Designing a minibinder against ribosome-binding factor A

The target is ribosome-binding factor A from an unclassified Mesorhizobium.

Target sequence: MVADEKVKSAISKVVRDKIHSGKILNVVVNRDTTTDGDNILNVYVIFDSKNNKIDARETIGITRQVRNNLSEIGEDSFPIFFYVAKSEAGDLAEAK

Starting binder sequence: MSKKLFEYLLKQLEKEDKKMYETIIEALKKDPSVSSPEEAIEKVLDKYSNNVIAILDAIVSVMQ

All structures and outcomes here are computed rather than measured, with each effect judged by comparing predicted interfaces.

The first candidate carries L5V/Y8E/D57F, which in silico should lower affinity for the target. The edits shrink a leucine and replace an aromatic ring with an acid in binder helix 1, and exchange an acid for a ring in helix 4. Neither design docks reliably, so contacts cannot explain the loss. The starting design remains the incumbent, the best so far.

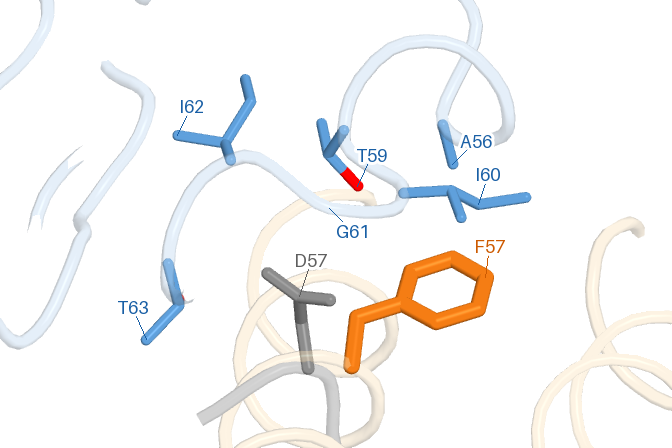
Binder edit D57F, with the old side chain in gray, the new in orange, and target residues including I60, G61, I62 and T63 in blue. Here and below, any dashes link polar atoms that lie close in one sampled model; the text counts only contacts that most of the models share.

The predicted verdict on N51M, in helix 4, is reduced binding. Methionine gives up the hydrogen-bonding amide of asparagine, but with the binder's placement still uncertain, no particular contact can be blamed. The edit is dropped.

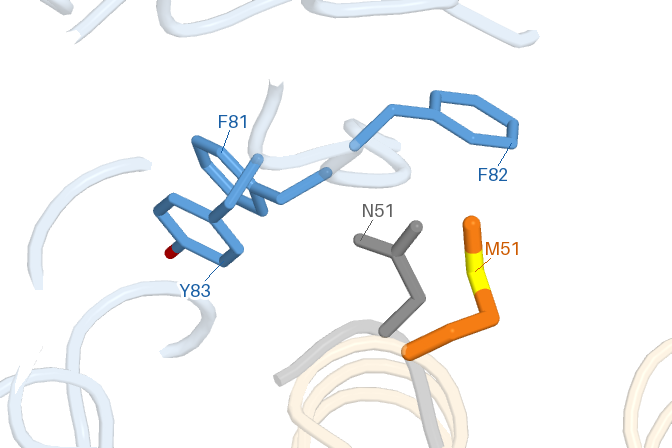
Binder edit N51M with target F81, F82 and Y83.

Once E16K/N50V is introduced, the design is predicted to bind more tightly, and it becomes the incumbent. It now docks in a well-defined way, with V50 in helix 4 resting against target I54, A56 and Y83. K16 in helix 1 makes no lasting contact. Matching valine to a hydrophobic patch is the likelier cause, although the edits are not tested apart.

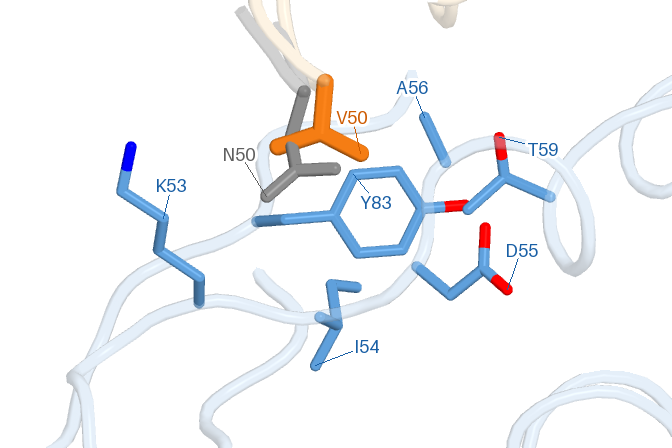
Binder edit N50V with target residues including I54, A56 and Y83.

In silico, E42P/A54I should lower affinity sharply. In the incumbent, E42 in helix 3 grazes target I60, and A54 in helix 4 lies against target F81 and Y83. The candidate has no dependable placement and is discarded. Proline may disrupt its helix, isoleucine may be too bulky beside the two rings, or both.

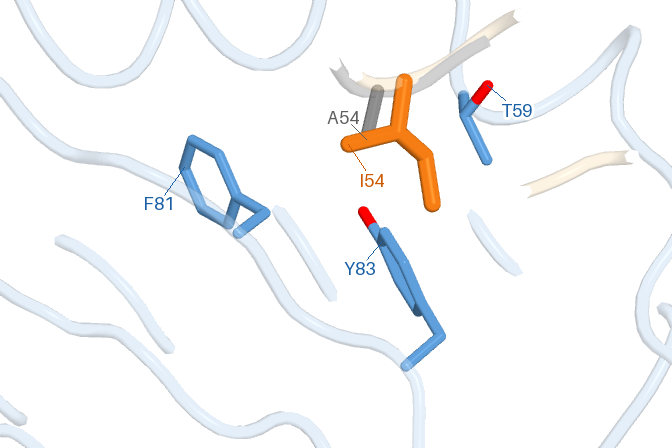
Binder edit A54I with target T59, F81 and Y83.

The computed verdict on S2N is improved binding. Serine in this loop near the binder's N terminus has no stable partner, whereas asparagine hydrogen-bonds to target D38, probably because its longer side chain can reach the carboxylate. The edit is kept.

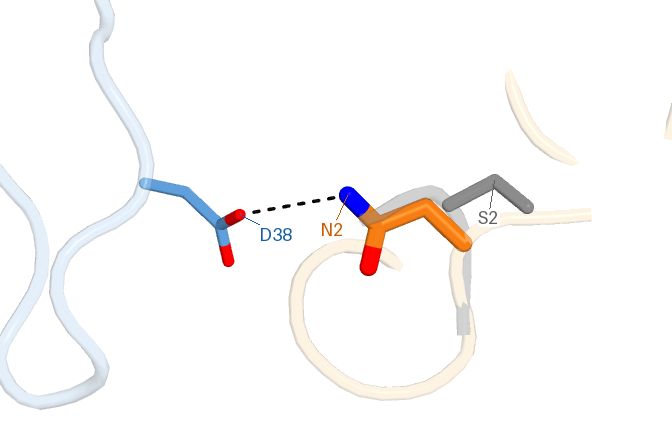
Binder edit S2N with target D38.

With M20I/L45V in place, the design becomes a far tighter binder in the prediction, and both edits are carried forward. Position 20 in helix 2 has no consistent target contact before or after. Loop position 45 touches target A56, R57 and I60 with either side chain. Nearby, binder E42 now packs against target I60, and binder D46 gains a salt bridge to target R57. The smaller valine may let the loop settle closer, though M20I could also contribute through the fold.

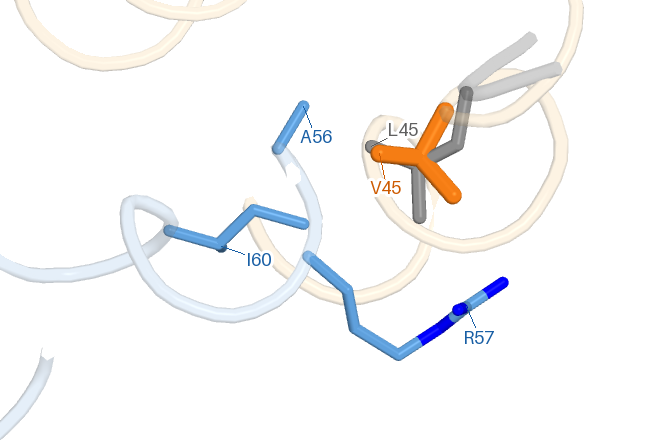
Binder edit L45V with target A56, R57 and I60.

In silico, Q12L should leave affinity about the same. Leucine in helix 1 reaches target I80, where glutamine had no regular partner. The added hydrophobic contact brings no clear benefit, and the incumbent stays.

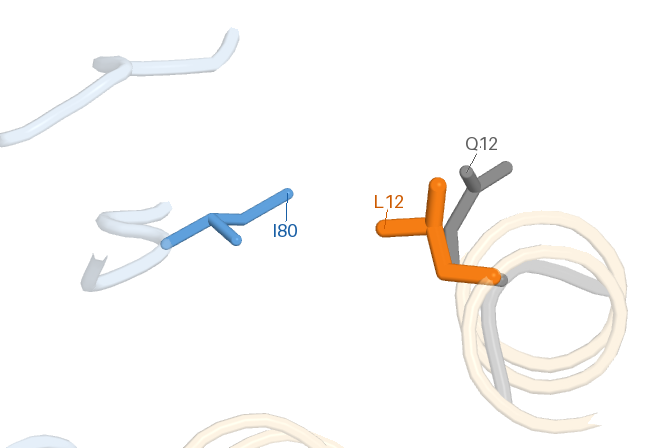
Binder edit Q12L with target I80.

The modelled verdict on V62N is essentially unchanged binding. Both side chains lean on target F78 from helix 4, which suggests that this contact does not strictly require a hydrophobic residue. V62 is retained.

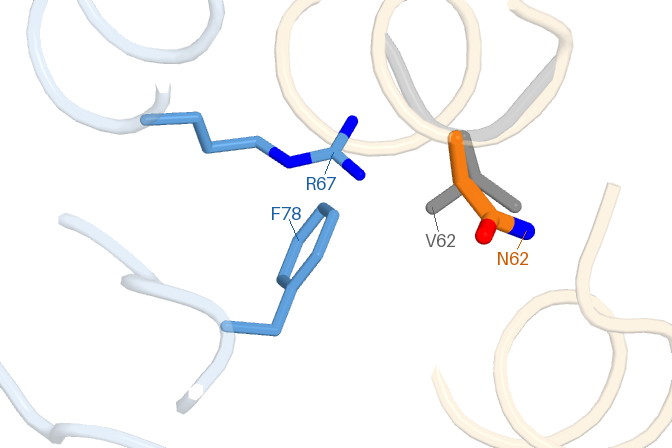
Binder edit V62N with target R67 and F78.

Once E42F is introduced, the design is expected to bind neither more tightly nor more weakly. The ring keeps glutamate's contact with target I60 and adds target R57, while binder I53 also reaches target I60. Extra packing again makes little difference, and the edit is set aside.

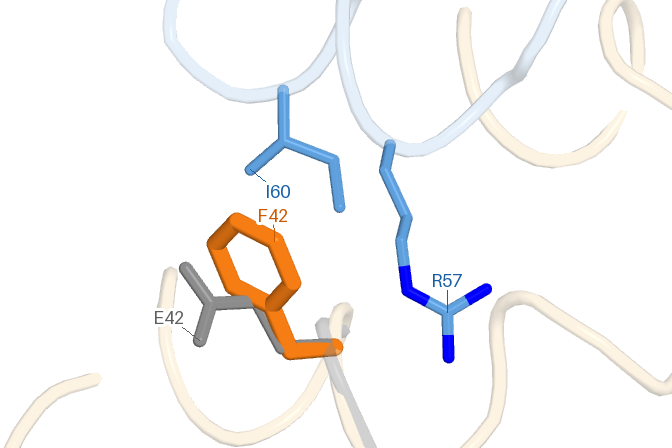
Binder edit E42F with target R57 and I60.

In silico, K4F/V62T should lower affinity. Position 4 in helix 1 still touches target D36, position 62 still touches target F78, and binder S61 gains a contact with target R64. Since position 62 tolerates asparagine, removing a positive charge beside an acidic target loop is the more plausible cost, though this is unproven. Neither edit is kept.

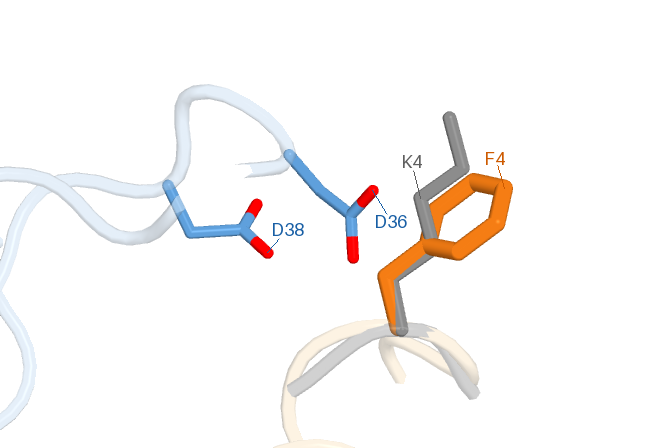
Binder edit K4F with target D36 and D38.

The predicted verdict on L5F/E38F is greatly reduced binding, so the incumbent stands. In helix 1, L5 touches only target F78, while F5 also spreads over target T34, D38 and I40. Binder K4 loses target D36 and binder L9 loses target I80, as though the ring displaces the helix. In helix 3, F38 lies against target I60, G61 and R64, but forfeits glutamate's salt bridge to that arginine. Either edit could be responsible.

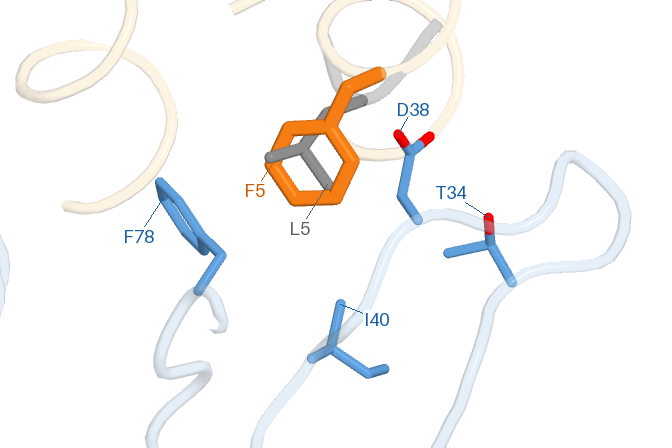
Binder edit L5F with target T34, D38, I40 and F78.

Once T23I/Y48V is introduced, the design becomes a tighter binder by computation and takes over as incumbent. Neither position 23 in helix 2 nor loop position 48 engages the target consistently, before or after. The contacts do not explain the gain, which may arise within the binder's own fold.

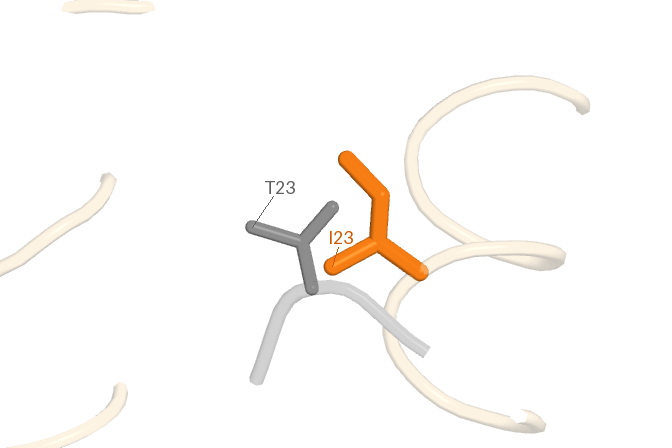
Binder edit T23I, with no target residue near enough to be drawn.

In silico, L9E/I53V should lower affinity substantially, and it is rejected. L9 in helix 1 spans target F78 and I80, but glutamate retains only the latter. Position 53 in helix 4 keeps its contact with target A56, while binder N2 loses its hydrogen bond to target D38. Placing a charge on a hydrophobic surface is probably costly, though shortening I53 may matter too.

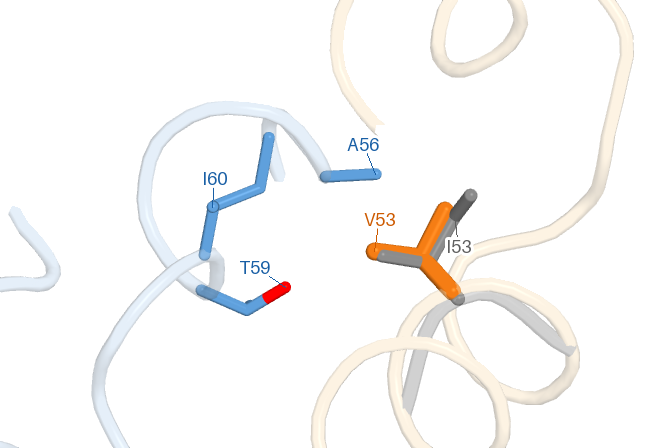
Binder edit I53V with target A56, T59 and I60.

The computed verdict on K4R/L5F/V50S is much weaker binding. R4 adds a salt bridge to target D38, but binder N2 loses its bond to that residue. F5 again spreads out, and binder L9 parts from target F78 and I80, consistent with crowding. S50 touches target I54 but gives up target A56 and Y83. The new charge pair apparently cannot offset these losses, and all three edits are dropped.

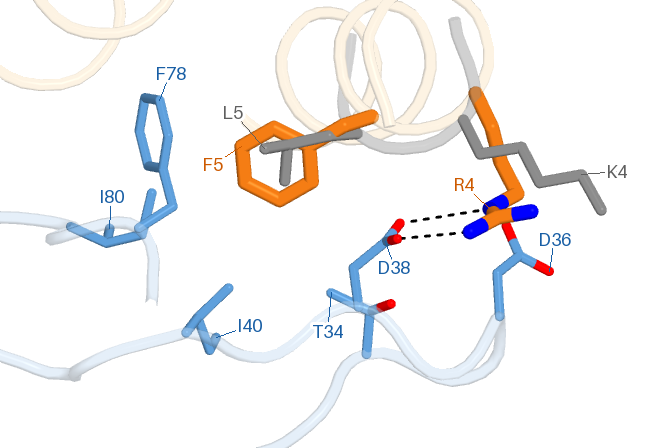
Binder edits L5F and K4R with target residues including D36, D38, F78 and I80.

With V45M/D57M in place, the design is predicted to be a weaker binder and is not adopted. M45 keeps valine's partners. D57 lies against target I60 and G61 and hydrogen-bonds to the backbone of target G61, I62 and T63, as well as to that threonine's side chain. Methionine retains only target I60, which binder E38 and I41 no longer touch. Losing the hydrogen-bond network is the likeliest cause, although D57M is not tested alone.

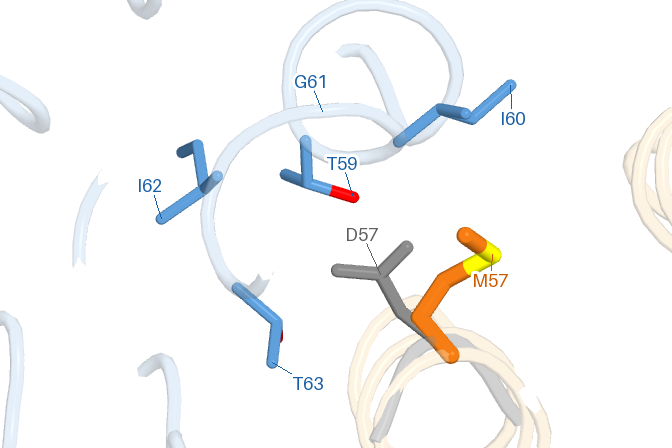
Binder edit D57M with target T59, I60, G61, I62 and T63.

In silico, I41L/K47E/V50N should lower affinity severely. In the incumbent, I41 in helix 3 meets target I60, loop residue K47 has no persistent partner, and V50 covers its hydrophobic patch. The candidate cannot be placed reliably and is discarded. A polar residue at position 50 again accompanies a large loss, though again alongside other edits.

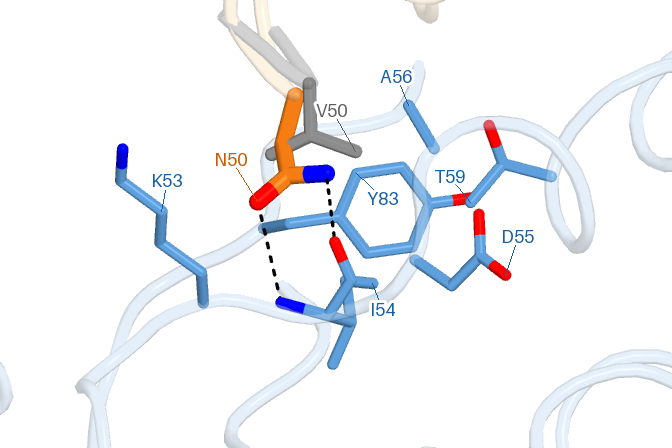
Binder edit V50N with target residues including I54, A56 and Y83.

The modelled verdict on Q12L/E42D/V52T is improved binding, and all three edits are kept. L12 gains target I80, the shorter D42 withdraws from target I60, and position 52 in helix 4 still has no stable target contact. Binder E38 and V45 also release target I60, and E38 loses its salt bridge to target R64. Contacts alone do not explain the improvement. Q12L by itself was neutral on an earlier incumbent, so the benefit may lie in the other edits or in the combination.

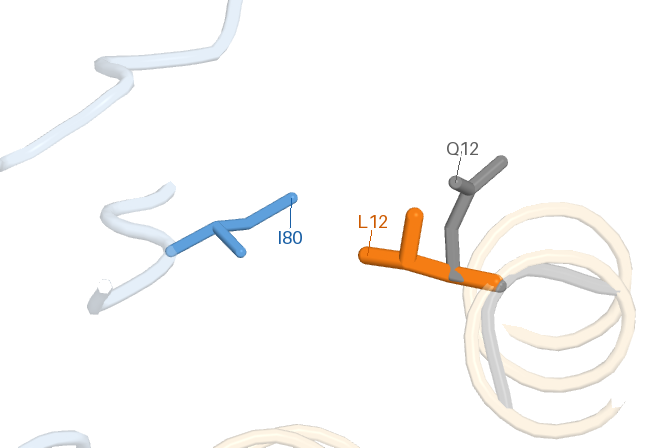
Binder edit Q12L with target I80.

This candidate is the best overall. It carries S2N/Q12L/E16K/M20I/T23I/E42D/L45V/Y48V/N50V/V52T, has a confidently modelled interface, and is predicted to bind far better than the start.

Final binder sequence: MNKKLFEYLLKLLEKKDKKIYEIIIEALKKDPSVSSPEEAIDKVVDKVSVNTIAILDAIVSVMQ

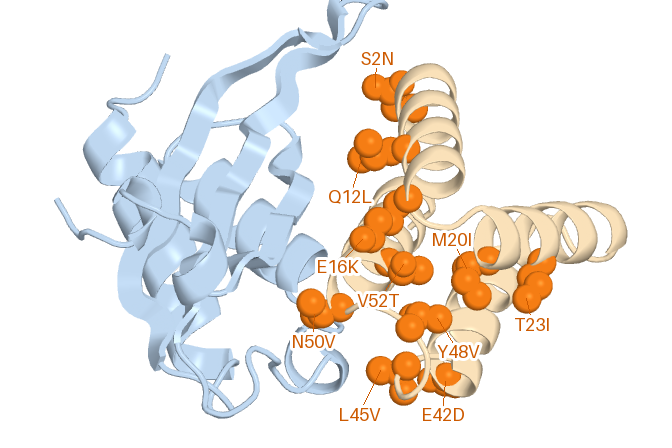
The final complex, with the target in pale blue, the binder in pale orange, and side chains that differ from the start as orange spheres.

The predictions favor a binder that covers the target's hydrophobic strands with closely fitting side chains. From helix 1, L5, Y8, L9 and L12 together cover target T34, I40, F78 and I80. From helix 4, a hydrophobic V50 meets target I54, A56 and Y83, a small A54 sits against target F81 and Y83, and A58 and V62 touch target F78. Between these helices, I41 meets target I60, and a compact V45 meets target A56 and R57.

Around this packing, the predictions favor specific polar partners. Aspartate at binder position 57 bonds to target G61, I62 and T63, and D46 pairs with target R57. Binder N2 and K4 face the acidic target D38 and D36, respectively, while N51 bonds to the backbone of target Y83 and S61 to target R67.

The changes to avoid, inferred mostly from combined edits, are extra bulk at binder positions 5 and 54, charge at 9, polarity at 50, proline in helix 3, and hydrophobic replacements for K4, N51 or D57. Additional contacts do not by themselves raise predicted affinity, while edits outside the interface sometimes do.